# Designing a minibinder against magnesium-dependent phosphatase-1

The target is magnesium-dependent phosphatase-1 from Pedobacter.

Target sequence: MSKWIKELIIESVRRFFILRLGVLARSRPGSRTVYVVDIDNTLAHTWPSLCDGYIRTEASRYETLSIFRGMRQLVVEQAAAGHLVVFVSARSYHCYFSTMRWLRACGVPFDQLILVYRVSEKIGFIDLLIAKGLNVVYIDDLSYNHEAGEVRFYEETIRRVRNMPIRYFGLAEIEAINDSIART

Starting binder sequence: MAGLTPEERIRAALTDSERAEYDATARIFARALSPDNVDPDLVNLDDPEEVAFFRRFLGPEFLDEVRERQRR

Predicted complex (target, then binder):
């Protein structure tokens, strides 16, 4: 696939999700807070599935994941309190419906699922929510390479996020949330 | 009675200008999910929301193609 066609697809898919998020942001005038939450290694215990030796499709693998009970409880509580919940994930586009099915099967309430091609694209969605006057709580470890035993971070994205007018929960906060239930 | 799916409710809430862009971009997203780019077993023909999405943006012929390719 030519780079031009690939970038057109990426931009079009970004616009698709931007339009959907805009509807959500204006449809609930009483809601002031939106939780923007990552999936992999935040809600879904993803990295061990990459090194368990089973051969399967990416989407099939995602449907087999265990869930972090702490993060699920947080999401359930915030949705019940009337806050918006939006998942933003860098999973491949073709995993959209398998991811939707996994969220439903795990009993996770949410308003939208957004897929991005690059992690840095998540910033644009957060910017839209800020521009609409919502209080944004962003929960994302912004890390990769867990399966190789050496966690690495999207450092430029983290720097940008820490300078935004939002509440950001990174890896340490996520681990604290997920340790609160996993020990029982 | 024709109840709206979550996707259909979103589309209904768009302005005319937004809806035209939405339909064009939704087709591009739907093609990225198509059997030409993914395993046909990734489409769950028993999920009414998924079926409605593909029927709307790629047409019923796409669903027929998925069904045919899922046969073994």
């Amino acid at each position: 696939m030519s780079k031009w066609i690939k970038e057109l697809i990426i931009e079009s898919v970004r616009r698709f999700f931007i339009l959907r998020l805009g509807v959500l942001a204006r449809s609930r005038p009483g809601s002031r807070t939106v939780y923007v939450v990552d999936i992999d290694n935040t809600l879904a215990h993803t990295w061990p599935s990459l090194c368990d030796g089973y051969i399967r499709t990416e989407a099939s693998r995602y449907e087999t994941l265990s869930i972090f009970r702490g993060m699920r409880q947080l999401v359930v509580e915030q949705a019940a309190a009337g806050h918006l919940v939006v998942f933003v994930s860098a999973r491949s586009y073709h995993c959209y419906f398998s991811t939707m099915r996994w969220l439903r099967a795990c009993g996770v309430p949410f308003d939208q699922l957004i897929l991005v091609y690059r992690v840095s694209e998540k910033i644009g969605f957060i910017d839209l929510l800020i521009a609409k006057g919502l209080n944004v709580v962003y929960i994302d470890d912004l890390s990769y390479n867990h399966e190789a035993g050496e966690v690495r971070f999207y450092e430029e994205t983290i720097r940008r996020v820490r300078n935004m007018p939002i509440r950001y929960f990174g890896l340490a906060e996520i681990e604290a949330i997920n340790d609160s239930i996993a020990r029982t | 009675m024709a109840g709206l799916t979550p996707e259909e409710r979103i589309r209904a809430a768009l302005t005319d200008s937004e809806r035209a862009e939405y339909d064009a971009t939704a087709r591009i997203f739907a093609r990225a999910l198509s059997p030409d780019n993914v395993d046909p077993d990734l489409v769950n023909l028993d999920d009414p929301e998924e079926v409605a999405f593909f029927r709307r943006f790629l047409g019923p012929e796409f669903l027929d193609e998925v069904r045919e390719r899922q046969r073994r």

Every structure and binding effect here, however believable, is computed rather than measured.

## 1. E7L and V38T

Binder E7, in helix 1, grazes target R20, while loop residue V38 rests against target H94. With E7L and V38T, the modelled interface deteriorates sharply. L7 still only grazes R20, T38 finds no stable partner, and the binder shifts. Removing a charge near arginine and making a packing residue polar could both contribute.

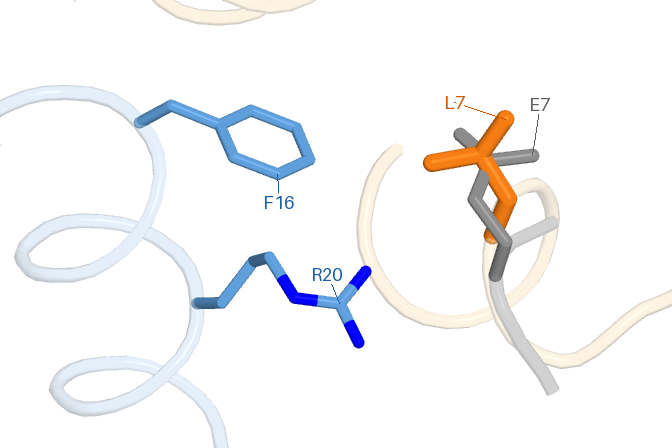
E7L beside target F16 and R20, with the old side chain gray, the new one orange and target residues blue. Dashes in these pictures mark polar contacts in a single prediction; the text counts only contacts that most of the models share.

## 2. T25H and E49I

Binder T25, in helix 2, touches target S12 and F16; E49, in helix 3, forms a salt bridge with target R104. The variant carrying T25H and E49I ranks higher and becomes the incumbent, the design to beat. H25 keeps the packing, reaches target R15 and hydrogen-bonds to S12, while I49 gives up the salt bridge. Histidine's polar ring probably suits this mixed surface, although it is not tested alone.

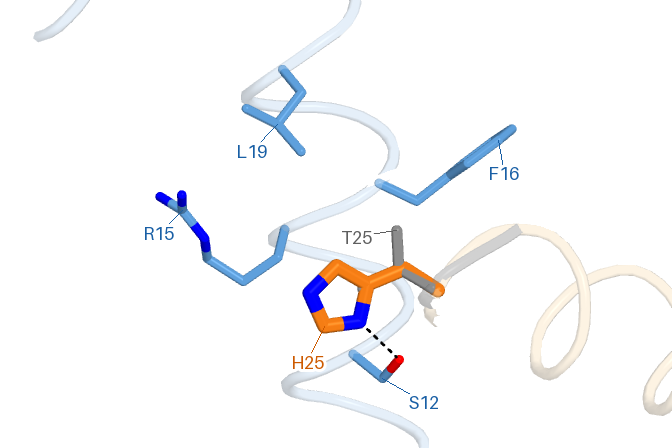
T25H with target S12, R15, F16 and L19.

## 3. A13T and L14H

The backbone of binder A13 hydrogen-bonds to target R26, and the adjacent loop residue L14 lies against target V23. After A13T and L14H, predicted affinity is much lower. Both new residues make only glancing contact, the binder moves, and its E18 loses a salt bridge to R26. This corner seems to favor the original nonpolar pair.

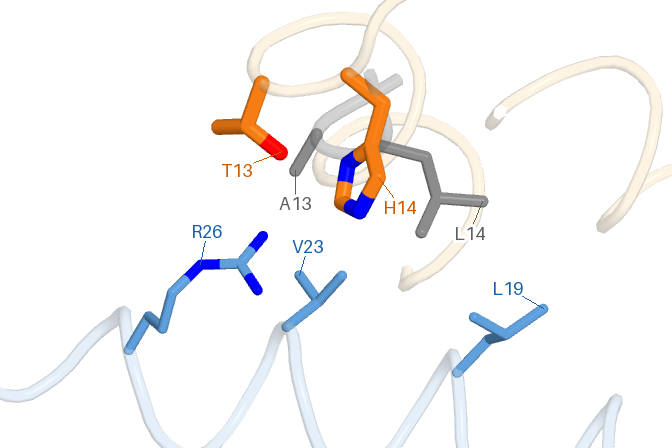
L14H and A13T near target L19, V23 and R26.

## 4. L33I, N37A and I49D

Binder L33, in helix 2, packs against target H94 and F97. Loop residue N37 has no lasting contact, and I49 brushes target F97 and R104. Together, L33I, N37A and I49D come out behind in the prediction. I33 adds target Y93, whereas A37 and D49 hold nothing. These contacts do not explain the decline.

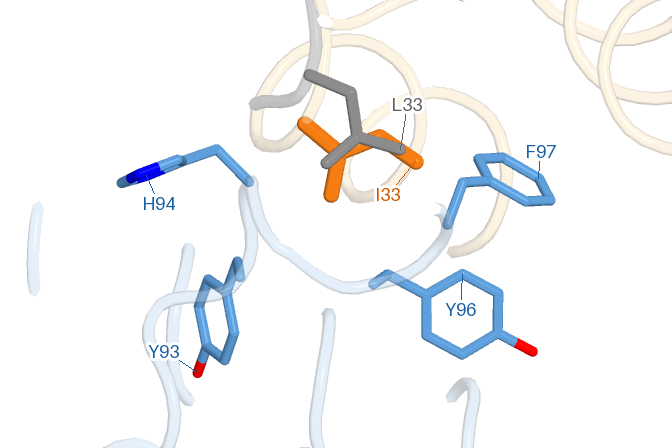
L33I among target Y93, H94, Y96 and F97.

## 5. L33I, D36E and L42D

L33I returns, at the same site against target H94 and F97, with two loop substitutions: D36E, where the binder has no stable contact, and L42D, where leucine touches H94. The modelled interface improves, and all three are carried forward. I33 again reaches target Y93, and E36 stays free. D42 hydrogen-bonds to target T57, touches A59 and bonds to R101 through the backbone. Since L33I also appears in a losing variant, these polar contacts are the likelier explanation.

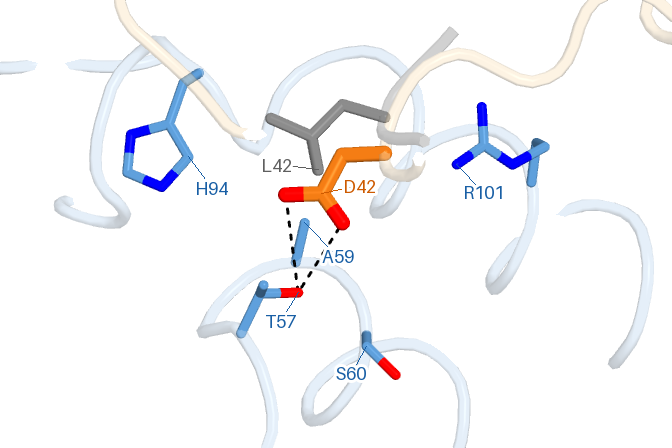
L42D with target T57, A59, S60, H94 and R101.

## 6. D47Y and F54W

Binder loop residue D47 touches target R101 and pairs with R104; F54, in helix 3, lies on target F97. Introducing D47Y and F54W gives a variant that ranks lower. Y47 spreads across target M100, R101 and R104 without the salt bridge, and W54 gains no new partner. Extra bulk may be a poor exchange for a charge pair.

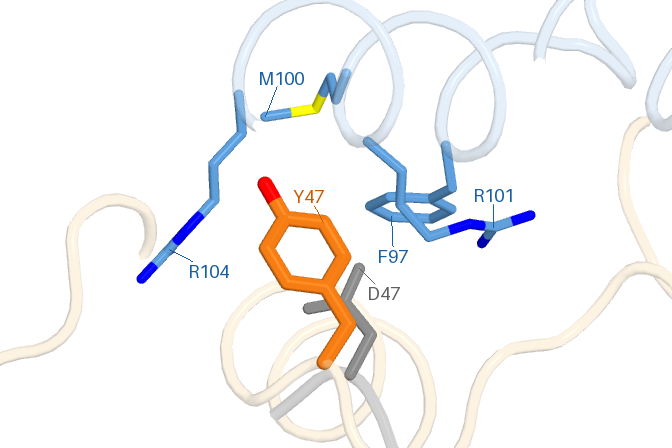
D47Y against target F97, M100, R101 and R104.

## 7. I10V and I49D

Binder I10, in helix 1, contacts target R20, V23 and Q112, while I49 skims target F97, M100 and R104. With I10V and I49D, predicted affinity is higher, giving a new incumbent. V10 keeps only R20, and D49 lightly touches target K6 and Y117.

The larger change is a shift in how the binder sits. Its D47 now pairs with target K6, E50 bonds to the backbone of target M1, and H25 to that of target S12. The gain probably comes from this rearrangement. I49D appeared earlier in a losing variant, so its value may depend on context.

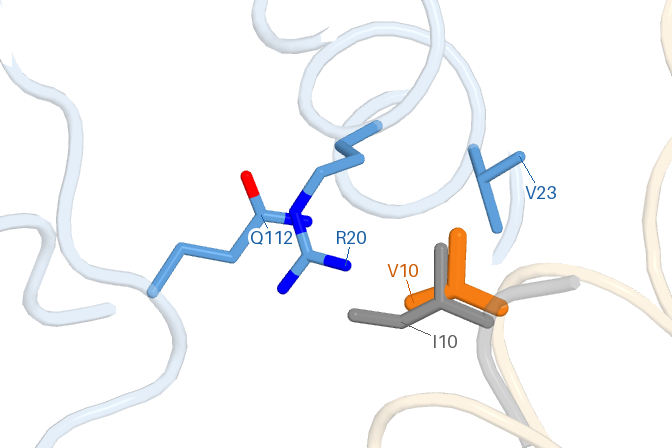
I10V near target R20, V23 and Q112.

## 8. F53L and F57Y

In the incumbent's helix 3, F53 packs against target M1, K6, I9 and I10. F57 nestles among target I9, I10, V13, Y93 and Y117, with a backbone bond to H94. The pair F53L and F57Y comes out far behind in the prediction. The binder repositions, leaving L53 on target F97 and Y57 disengaged. This largely hydrophobic site may need the ring at 53, or may have no room for a hydroxyl at 57.

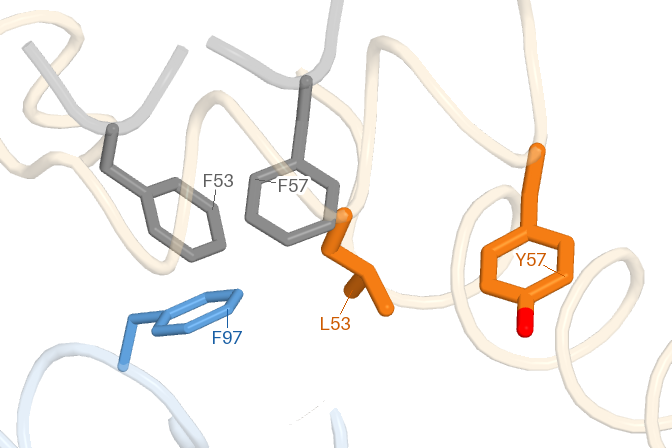
F53L and F57Y with target F97, the old binder laid onto the new pose.

## 9. I28A and R55A

Binder I28, in helix 2, touches target I9 and S12. R55, in helix 3, pairs with target E58 and hydrogen-bonds to S92. When I28A and R55A trim both, the modelled interface deteriorates badly. A28 scarcely reaches S12, A55 has no partner, and the binder shifts. Alanine is presumably too short for either job, though the two effects cannot be separated.

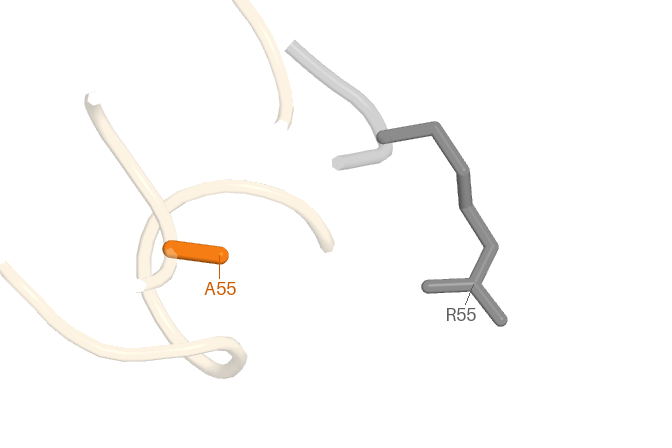
R55A, with the old binder laid onto the new pose and no target residue close enough to draw.

## 10. E7I and I33F

Binder E7 now forms a salt bridge with target R20, and I33 sits against target Y93 and H94. The variant with E7I and I33F ranks far lower. I7 only grazes R20, F33 loses its hold, and binder R55 releases target S92. The lost charge may matter, as may a ring that fits poorly where the smaller isoleucine packed.

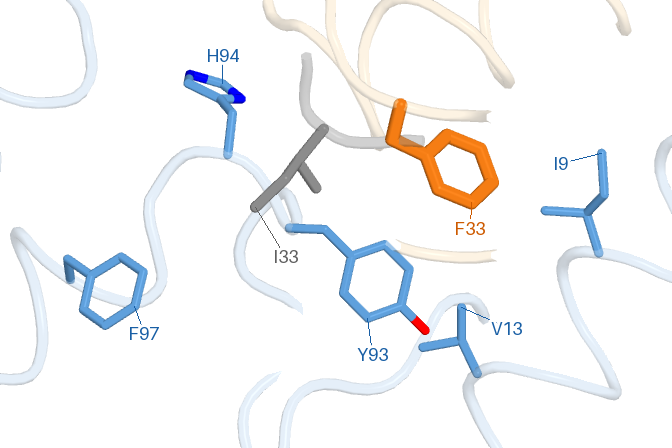
I33F near target I9, V13, Y93, H94 and F97.

## 11. R56A and F57Y

Binder R56, in helix 3, hydrogen-bonds to the backbone of target A90, R91, Y93, V116 and Y117. Next to it, F57 occupies the site around target I9 and Y93. R56A with F57Y makes predicted affinity much lower. Neither new residue stays in contact, and the binder moves. Alanine cannot replace arginine's hydrogen-bond donors, but F57Y may share responsibility.

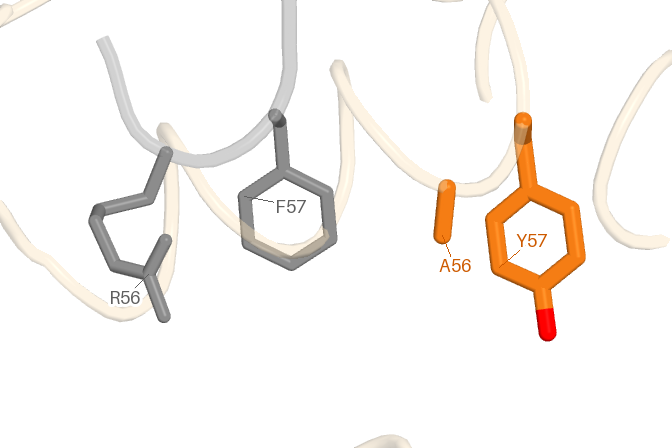
R56A and F57Y, with the old binder laid onto the new pose and no target residue within drawing range.

## 12. E7D and I28V

Here E7D shortens the binder's acid paired with target R20, and I28V shortens the side chain on target I9 and S12. The variant comes out about level in the prediction, so the incumbent stays. Both positions keep their partners, although binder E18 slips off target L19. Preserving charge and hydrophobic character apparently makes the shortening tolerable.

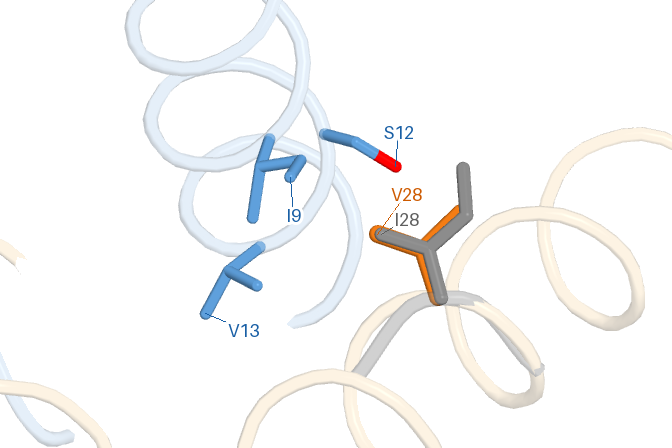
I28V beside target I9, S12 and V13.

## 13. E18Q, R55L and F57K

Binder E18, in helix 2, touches target L19 and pairs with R26. R55 holds target E58 and S92, and F57 fills its hydrophobic site. Under E18Q, R55L and F57K, the modelled interface deteriorates severely. The binder shifts, Q18 retains only faint contact, and L55 and K57 detach. Losing salt bridges and offering a charge to a nonpolar site are both plausible causes.

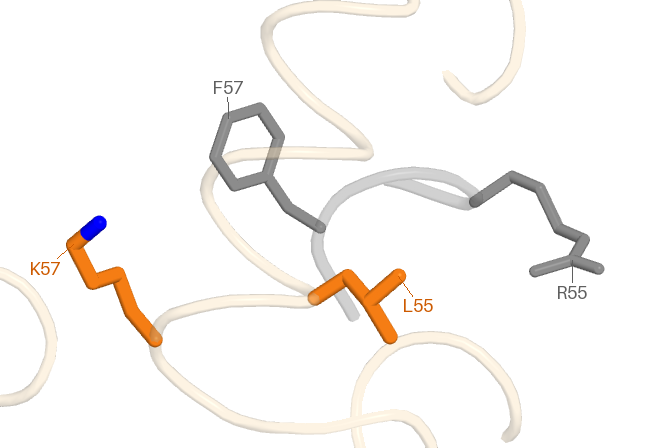
F57K and R55L, with the old binder laid onto the new pose and no target residue near enough to show.

## 14. E50Q and F57R

Binder E50, in helix 3, bonds to the backbone of target M1 and forms a salt bridge with K6. E50Q accompanies F57R, which replaces the ring lying against target I9, I10 and V13. This combination ranks far lower. In the altered pose, Q50 meets target F97 and R101, while R57 holds nothing. Arginine probably suits the hydrophobic site poorly, and glutamine cannot supply the charge for K6.

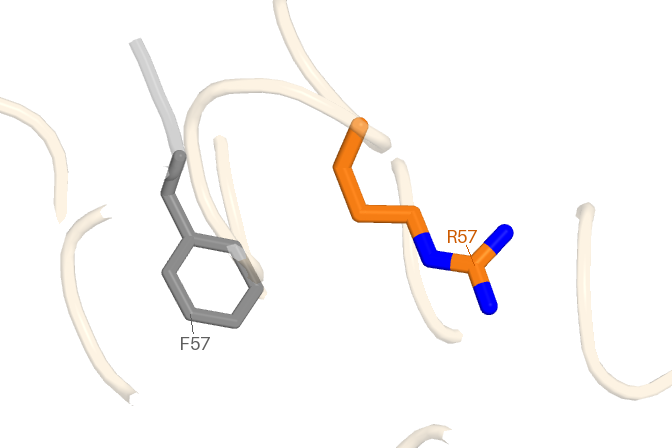
F57R, with the old binder laid onto the new pose and no target residue close enough to draw.

## 15. E50Q and F57Y

E50Q again replaces the binder's partner for target M1 and K6, now with F57Y at the site around target Y93. Predicted affinity is lower than the incumbent's, though by less than with arginine. The binder moves, Q50 returns to target F97 and R101, and Y57 is unengaged. Tyrosine seems the milder substitution, but the contacts do not show why.

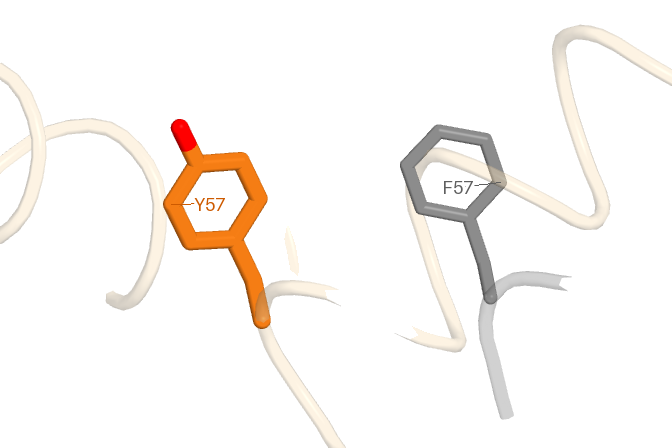
F57Y, with the old binder laid onto the new pose and no target residue within drawing range.

## 16. E18Y and F57L

Binder E18 contacts target L19 and R26, while F57 lies among target I9, I10, V13, Y93 and Y117. E18Y and F57L leave the variant far behind in the prediction. Y18 keeps L19 but loses the salt bridge, and L57 makes no stable contact. Hydrophobicity alone may be insufficient at 57, although that position is never changed by itself.

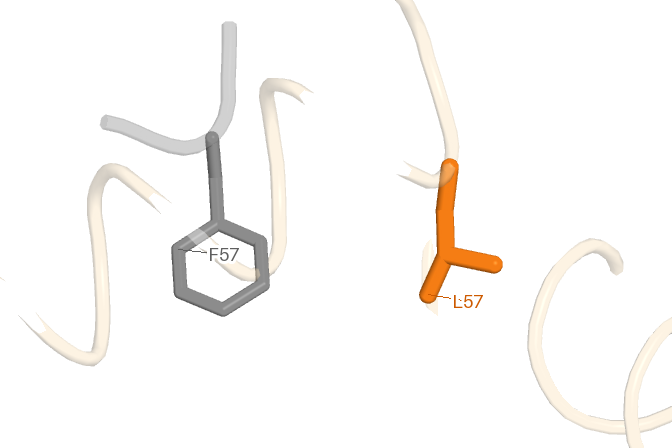
F57L, with the old binder laid onto the new pose and no target residue near enough to show.

## What this target wants

The best design is variant 7, which ranks far higher than the start and has a confidently predicted interface. It carries I10V, T25H, L33I, D36E, L42D and E49D.

Final binder sequence: MAGLTPEERVRAALTDSERAEYDAHARIFARAISPENVDPDDVNLDDPDEVAFFRRFLGPEFLDEVRERQRR

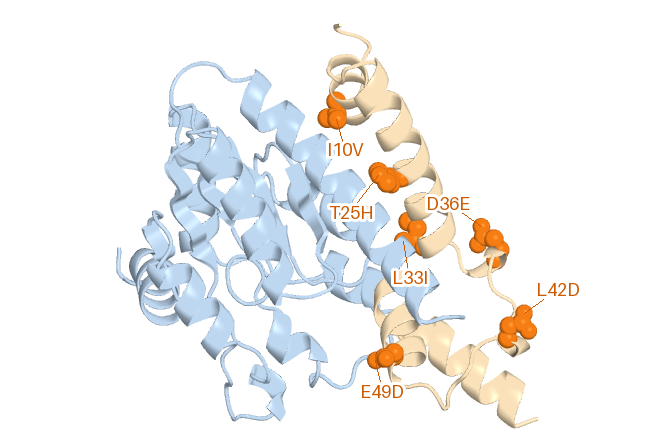
The final complex, with the target pale blue, the binder pale orange and side chains that differ from the start as orange spheres.

The predictions favor a binder whose helix 2 lays Y22 and F29 against the target's hydrophobic face around F16, with H25 bonding to target S12. They favor compact aliphatic side chains at binder 28 and 33, and leucine at 14 against target V23.

In helix 3, they favor phenylalanines at 53 and 57 against target I9 and I10, with arginines at 55 for target E58 and S92 and at 56 for the target's loop backbones. Around this core, binder acids at 7, 18, 47 and 50 meet target R20, R26 and K6.

Because substitutions come in groups, each preference is an inference. The predictions argue against removing those charges, cutting anchoring side chains down to alanine, putting phenylalanine at 33, and above all replacing F57, since every variant that does so ranks lower.